# Design review: a minibinder against a bacterial GmrSD C-terminal domain protein

The binder covers a largely helical surface of the target, a bacterial GmrSD restriction endonuclease C-terminal domain-containing protein. Both ends of the target chain contribute to this surface, which mixes aromatic, aliphatic and charged side chains.

Target sequence: MRYVLGKIENTVLEKSGLPKKGKDFIDRLEVEHILPQTPKDKILTIEFKDKDDYANSVYKLGNVTLIESQINQAVNKFNDLNSNWFELKQNEYSNSNLTSTNLLNHNFSIGNNTALNRFKNDSDYIFFNWNKDSIIKRQEILLDLVFDSWRVNDKRIDK

Starting binder, 65 residues: DEDKRELLEELFEKMFKEAKKDGYDPEDLKDLAYLFRFIFIYLFGEEDEEARKFEQKLKKKLKKL

Predicted starting complex, target first:
């Protein structure tokens, strides 16, 4: 996941006129499952039909991001909470040096009229809640970035 | 569409070569085949079983490279 998510981050940075990240930076990051891999409480599955539906969503690209080790330690404590766990994670995601992780916080922005803010709004990379629909929505945004980043004969594979 | 499948395989090989050139190990590259399961579903609207078969085809192709 580091290779794919690192390339996606650099596509976001490029679209936003920001400096790209090197492999050494990406290699230090840890894989975060936003919806936790192990449901410790039935409340984590409120918006899923069953455990199989939960498992199918947890491992989707749309549920995975990269975070620093210190942030990983902080957010792991929220995985057991029945309420407000996503808002608490969003607060920690704002502290990341990874822009695609910062944008998981719907309040995150950099100034006014920036290319990053335009990317956020134009792609609808805005998440108030984290559920099955959020994961599907993010995955489609991430795949669109993949199609921009890797082309065959300068054409997107989906066109 | 057979032509789209061939383009998707070509894209996979391109991404694999780039990742290998950049020093990513085989464990990270397993996840590349997994990504292509989701791309396959997105492009073709196929059932998950067909996408899993495509992923396994890509993994076997990697072992021969």
């Amino acid at each position: 996941m580091r290779y794919v998510l690192g390339k996606i981050e650099n596509t976001v940075l490029e679209k936003s006129g920001l400096p790209k990240k090197g492999k050494d930076f990406i290699d230090r990051l840890e894989v975060e499952h936003i919806l936790p891999q192990t449901p410790k409480d039935k409340i984590l599955t409120i918006e899923f039909k069953d455990k199989d539906d939960y498992a199918n969503s947890v491992y989707k690209l749309g549920n995975v991001t990269l975070i620093e080790s210190q942030i990983n330690q902080a957010v792991n404590k929220f995985n057991d909470l029945n309420s407000n766990w996503f808002e608490l994670k969003q607060n920690e995601y704002s502290n990341s040096n990874l822009t695609s992780t910062n944008l998981l916080n719907h309040n995150f922005s950099i100034g006014n009229n920036t290319a990053l803010n335009r990317f956020k709004n134009d792609s609808d990379y805005i998440f108030f809640n984290w559920n099955k629909d959020s994961i599907i929505k993010r995955q489609e945004i991430l795949l669109d970035l993949v199609f921009d980043s890797w082309r065959v004969n300068d054409k997107r594979i989906d066109k | 569409d057979e032509d789209k499948r061939e383009l998707l395989e070509e894209l996979f090989e391109k991404m694999f070569k780039e990742a290998k050139k950049d020093g990513y190990d085989p464990e990270d590259l397993k996840d590349l085949a997994y990504l292509f399961r989701f791309i396959f579903i997105y492009l073709f609207g196929e059932e998950d079983e067909e996408a899993r078969k495509f992923e396994q085809k890509l993994k076997k192709k990697l072992k021969k490279l």

All structures and outcomes here are computed predictions, not measurements. Each design adds binder mutations to the reference, meaning the best design so far, initially the starting binder.

## Design 1

Against the reference, the variant changing leucine 7 to tryptophan, leucine 8 to phenylalanine and tyrosine 42 to phenylalanine loses on predicted affinity. Originally, Leu7 rests against target Ile157, Leu8 grazes it, and Tyr42 covers target Leu143 and Phe147. The variant cannot be placed reliably on the target, so its contacts offer no explanation.

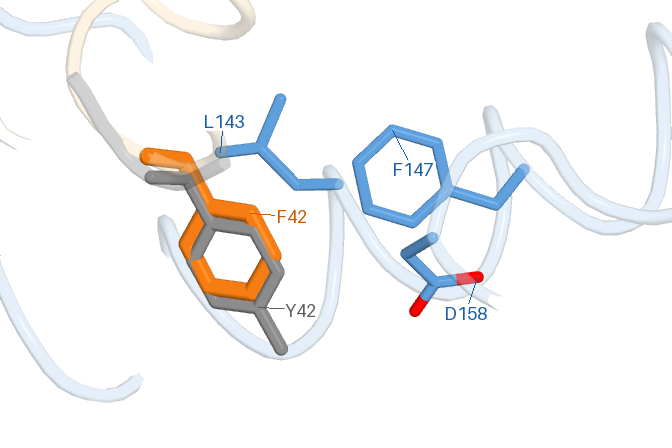
Tyrosine 42 to phenylalanine, with the old side chain gray, the new one orange, and target Leu143, Phe147 and Asp158 blue. The close-ups each come from a single predicted structure, whose polar contacts are dashed; the description keeps to bonds found in a majority of the models.

## Design 2

Changing tyrosine 24 to tryptophan and aspartate 28 to valine makes for an essentially unchanged binder in the prediction. In the binder's loop, Trp24 keeps tyrosine's contacts with target Tyr3 and Lys23 and adds Arg2, Ile26 and Asp27. Val28 meets target Tyr3, where aspartate had no stable partner. The broader contact brings no evident benefit, and neither mutation is kept.

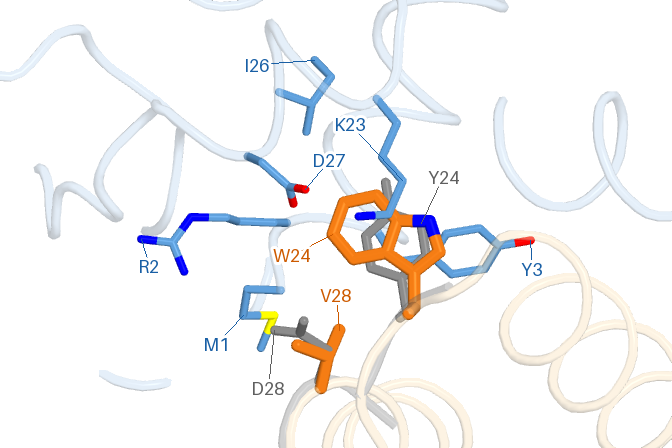
Tyrosine 24 to tryptophan and aspartate 28 to valine, beside target Arg2, Tyr3, Lys23, Ile26 and Asp27.

## Design 3

Mutating leucine 8 to serine and phenylalanine 16 to leucine leaves predicted binding about the same. Both lie in helix 1, where either residue at position 8 only brushes target Ile157 and neither at position 16 engages the target steadily. Their peripheral placement probably explains the tolerance. The reference stands.

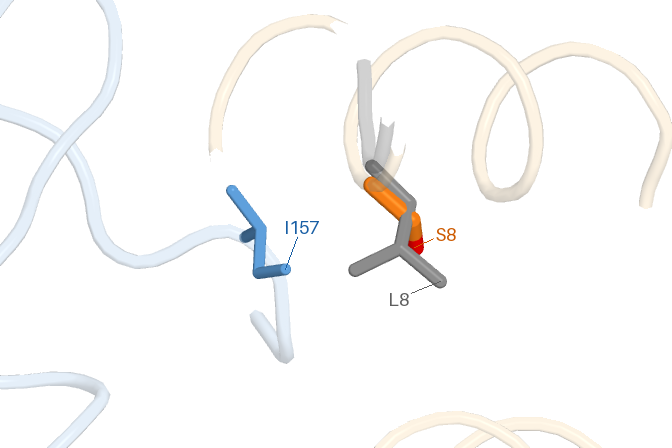
Leucine 8 to serine, near target Ile157.

## Design 4

Changing glutamate 18 to leucine and tyrosine 24 to aspartate is expected to leave the binder less able to bind. Leu18 cannot make glutamate's hydrogen bond to target Trp150. Asp24 still touches target Tyr3 and forms a salt bridge with target Lys23, but that pairing may not repay the lost bond and aromatic ring. Both mutations are dropped.

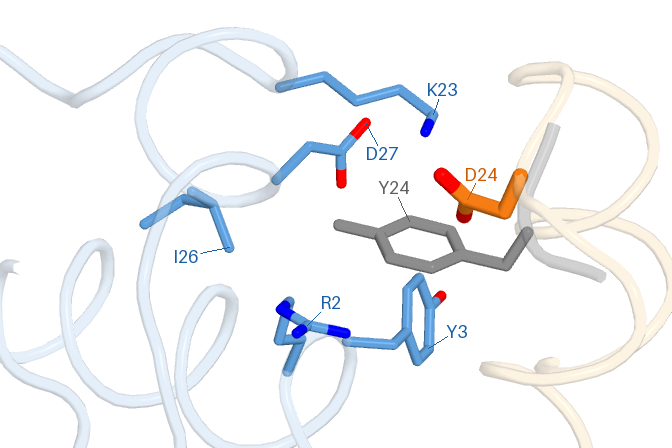
Tyrosine 24 to aspartate, beside target Tyr3, Lys23 and Asp27.

## Design 5

With leucine 35 to tyrosine and leucine 43 to lysine, the variant loses to the reference on computed affinity. In helix 2, position 35 shifts from target Val4 to Met1 and Leu61, while binder Asp31 loses its hold on target Met1, suggesting that the ring crowds this spot. Position 43 trades target Ile157 and Asp158 for Phe147. Neither mutation is retained.

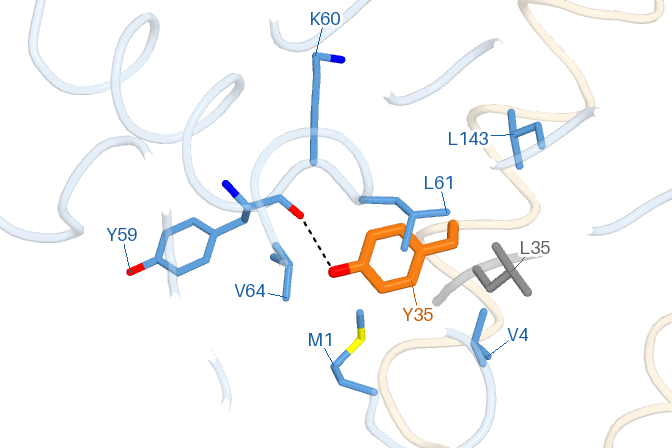
Leucine 35 to tyrosine, among target Met1, Val4 and Leu61.

## Design 6

Mutating lysine 14 to valine and leucine 32 to isoleucine makes for a better predicted binder. Ile32 settles against target Tyr3, which leucine only skimmed, and binder Glu18 gains a hydrogen bond to the same tyrosine. Val14 gives up lysine's hydrogen bond to the backbone of target Arg151. A closer fit around the tyrosine may outweigh that loss, though neither mutation is tested alone. Both enter the reference.

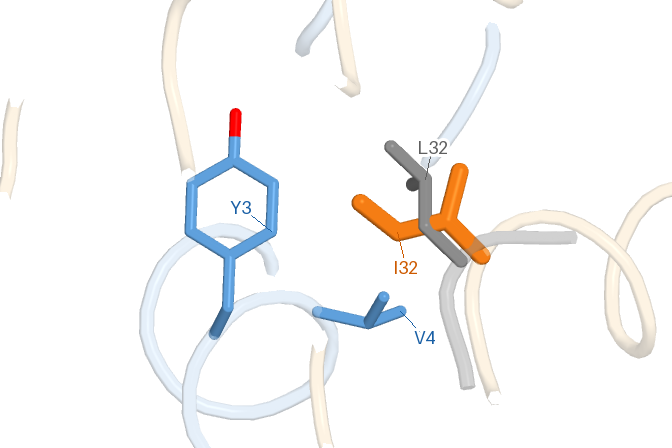
Leucine 32 to isoleucine, beside target Tyr3 and Val4.

## Design 7

Changing leucine 8 to serine, aspartate 22 to glutamine and leucine 35 to valine strengthens modelled binding. Positions 8 and 22 remain at the fringe of the interface. Val35 keeps leucine's contact with target Val4 and adds Leu61, so a compact, branched side chain plausibly suits this nonpolar patch. The credit belongs to the set, and all three carry forward.

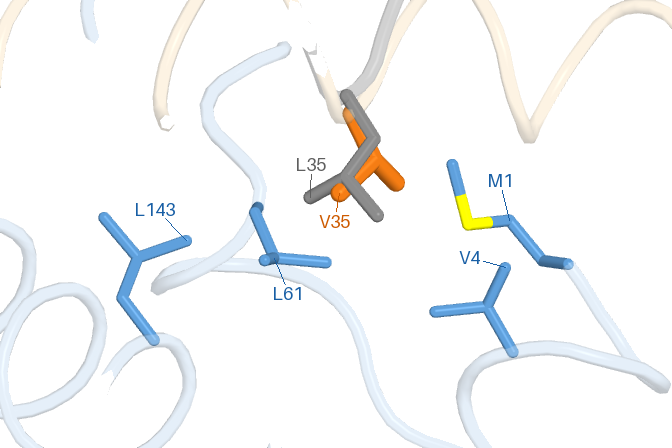
Leucine 35 to valine, among target Met1, Val4, Leu61 and Leu143.

## Design 8

The combination of leucine 11 to methionine, glutamine 22 to glutamate and phenylalanine 38 to glycine is predicted to bind less well. Met11 exchanges target Arg151 and Val152 for Val146 and Phe147, while position 22 stays marginal. Glycine removes the ring that lay against target Lys60, Leu61 and Gln139 and may also destabilize helix 2, making it the likeliest cause. The reference is unchanged.

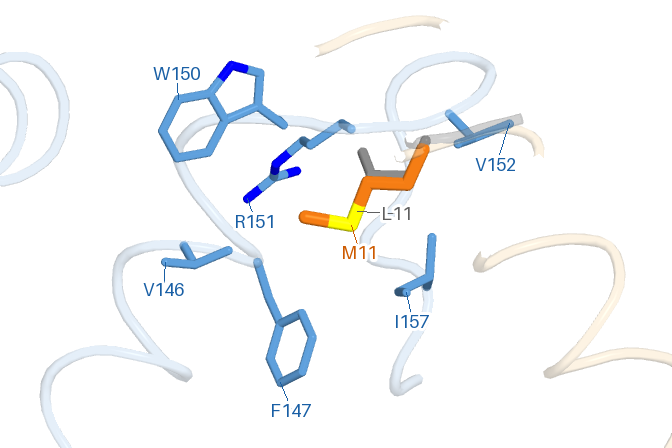
Leucine 11 to methionine, near target Val146, Phe147, Trp150 and Ile157.

## Design 9

The variant with serine 8 to tyrosine, tyrosine 24 to methionine and arginine 52 to glutamine loses heavily on predicted affinity and is discarded. Tyr8 reaches target Phe147, but binder Leu7 and Glu10 lose target Val152. Met24 holds target Tyr3 while releasing Arg2 and Lys23, and Gln52 in helix 3 gives up only a glancing contact. Either a displaced helix 1 or the missing loop aromatic could be responsible.

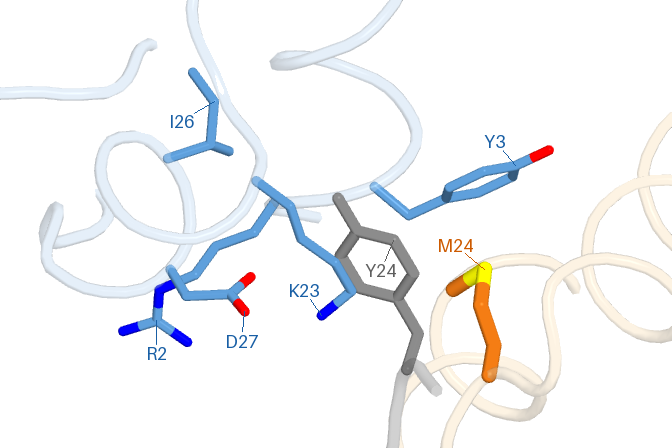
Tyrosine 24 to methionine, beside target Arg2, Tyr3 and Lys23.

## Design 10

Changing lysine 4 to histidine and methionine 15 to isoleucine makes for a far worse binder in the prediction. His4 loses only faint contacts, and Ile15 preserves methionine's interactions with target Tyr3 and Trp150. Elsewhere, binder Glu18, Tyr24 and Asp28 lose contacts near the target's N-terminus. Isoleucine's branching may disturb that region, but the contacts leave the size of the loss unexplained. Neither mutation is kept.

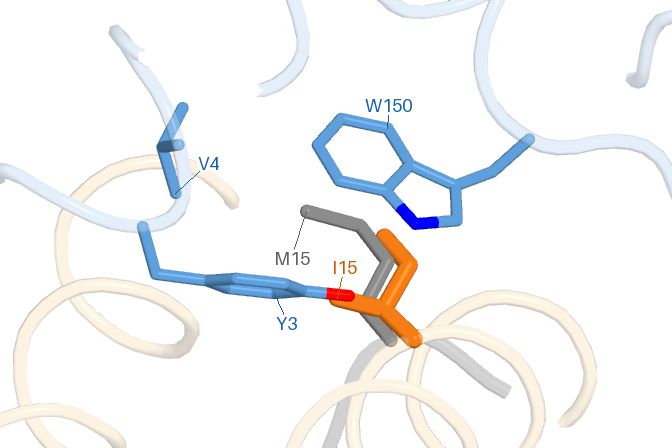
Methionine 15 to isoleucine, beside target Tyr3, Val4 and Trp150.

## Design 11

Mutating serine 8 to leucine and phenylalanine 38 to glycine weakens predicted binding, so the reference stays. Position 8 still only brushes target Ile157, whereas Gly38 again abandons target Lys60 and Leu61. Since leucine and serine appear interchangeable in design 3, the missing ring is the probable cause.

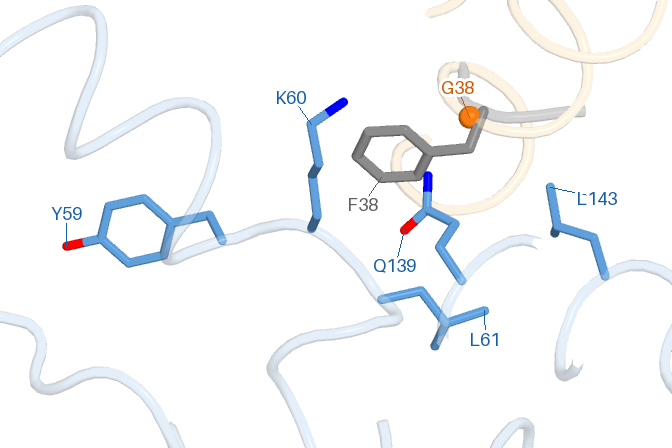
Phenylalanine 38 to glycine, facing target Lys60, Leu61, Gln139 and Leu143.

## Design 12

Changing aspartate 28 to serine and valine 35 to threonine is expected to leave the binder much less able to bind. In the current reference, Asp28 hydrogen-bonds to the backbone of target Met1, Arg2 and Tyr3, bonds absent from the starting binder. The shorter serine loses them. Thr35 keeps target Val4 but loses Leu61, and brings a hydroxyl to a nonpolar patch. Both changes could hurt, and both are dropped.

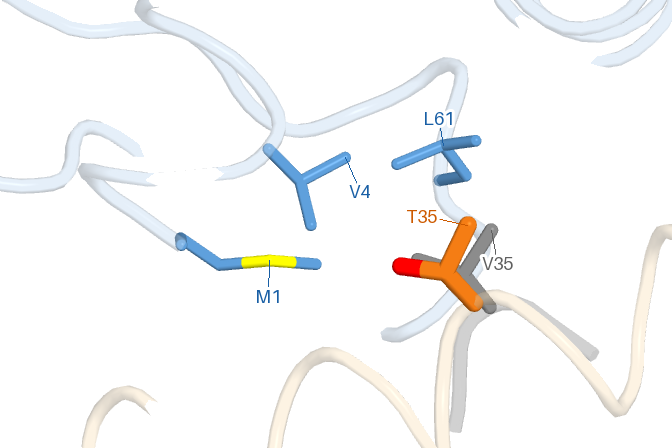
Valine 35 to threonine, among target Met1, Val4 and Leu61.

## Design 13

With glutamine 22 to arginine, phenylalanine 38 to leucine and isoleucine 39 to phenylalanine, the variant falls far behind on computed affinity. In the reference, which stands, Gln22 is peripheral, Phe38 covers the patch around target Leu61, and Ile39 meets target Phe147. Redistributing bulk along helix 2 might spoil the fit, but no dependable bound structure emerges to show it.

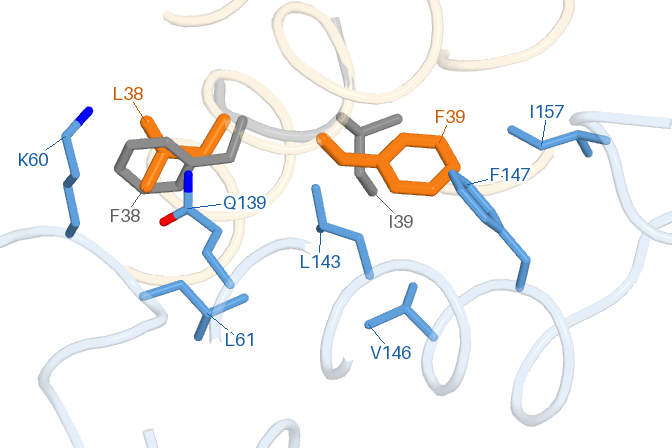
Phenylalanine 38 to leucine and isoleucine 39 to phenylalanine, overlaid on the reference pose near target Leu61, Leu143 and Phe147.

## Design 14

Mutating aspartate 28 to proline and phenylalanine 38 to aspartate makes for a much poorer predicted binder. Pro28 forfeits the hydrogen bonds to the target's N-terminus. Asp38 bonds to the backbone of target Leu61 and still touches Gln139, but putting a charge where the ring sat is probably costly. Binder Tyr34 also loses its bond to the backbone of target Tyr59. The pair is set aside.

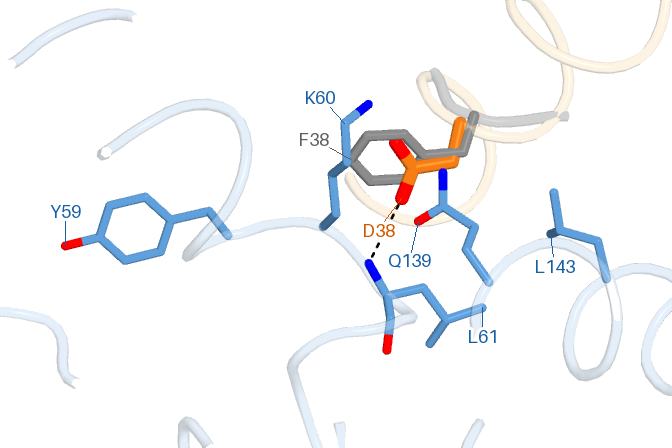
Phenylalanine 38 to aspartate, facing target Tyr59, Lys60, Leu61 and Gln139.

## Design 15

Changing lysine 4 to glutamate and leucine 43 to lysine leaves modelled binding roughly unchanged. Position 4 has little contact to lose. Lys43 keeps target Phe147, trades Asp158 for Leu143, and hydrogen-bonds to the backbone of target Glu140. Binder Tyr42 moves from target Leu143 and Phe147 to Lys60 and Gln139. Gains and losses seem to cancel, and the reference remains.

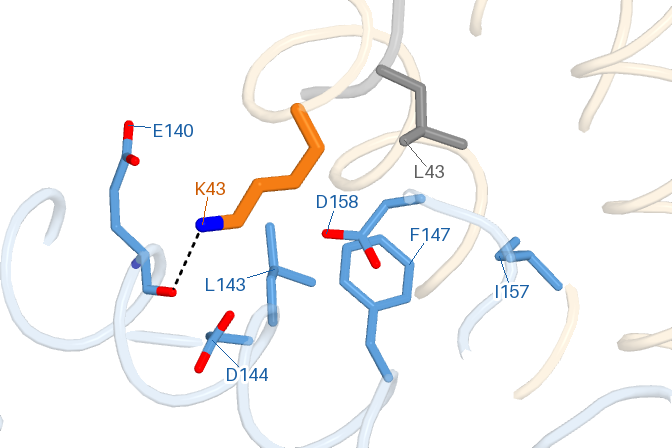
Leucine 43 to lysine, near target Glu140, Leu143, Phe147 and Asp158.

## Design 16

Mutating leucine 43 to arginine and glutamate 47 to threonine is predicted to leave the binder better able to bind. Where leucine touched target Phe147 and Asp158, Arg43 lies along target Leu143 and Phe147 and forms salt bridges with Asp144 and Asp158. These bridges, which lysine does not make, plausibly outweigh repulsion from nearby target Arg156. Loop position 47 has no stable contact before or after, although removing its negative charge could also help. Both mutations are kept.

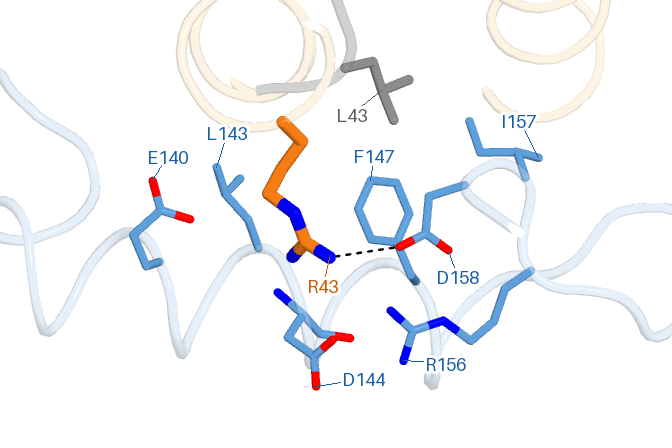
Leucine 43 to arginine, near target Asp144, Phe147, Arg156 and Asp158.

## What the target wants

Design 16 is the best overall, with far better predicted binding than the start. It carries the mutations of designs 6, 7 and 16.

Final sequence: DEDKRELSEELFEVMFKEAKKQGYDPEDLKDIAYVFRFIFIYRFGETDEEARKFEQKLKKKLKKL

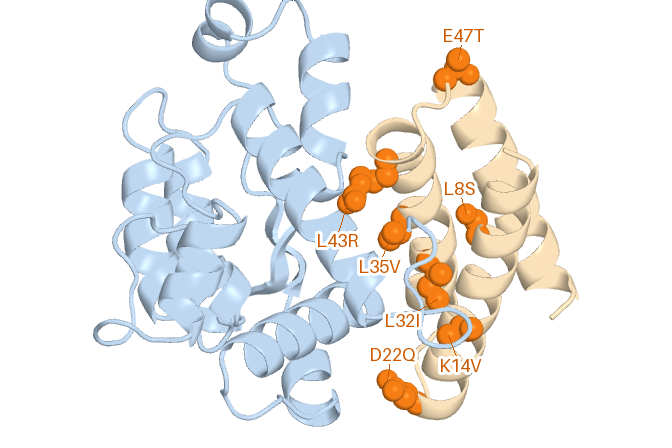
The final complex, with the target pale blue, the binder pale orange, and side chains that differ from the start as orange spheres.

Because mutations arrive in groups, preferences at single positions are inferences. The predictions favor a nonpolar center on binder helix 2: isoleucine at 32 against target Tyr3, compact valine at 35 against target Val4, and phenylalanine at 38 over target Lys60, Leu61 and Gln139. Binder Leu7, Leu11, Met15 and Ile39 extend this packing across target Phe147, Trp150 and Ile157.

Around that center, they favor an aromatic residue at binder position 24, glutamate at 18 bonding to target Tyr3 and Trp150, and aspartate at 28 holding the target's N-terminal backbone. At 43, arginine suits a spot where hydrophobic and acidic target residues meet.

The changes to avoid, on these predictions, are removing the ring at binder position 24 or 38, placing a bulky or polar residue at 35, and adding large aromatics at 7 or 8. Hydrogen bonds at 18 and 28 appear worth protecting once formed, while extra contact alone does not assure stronger predicted binding.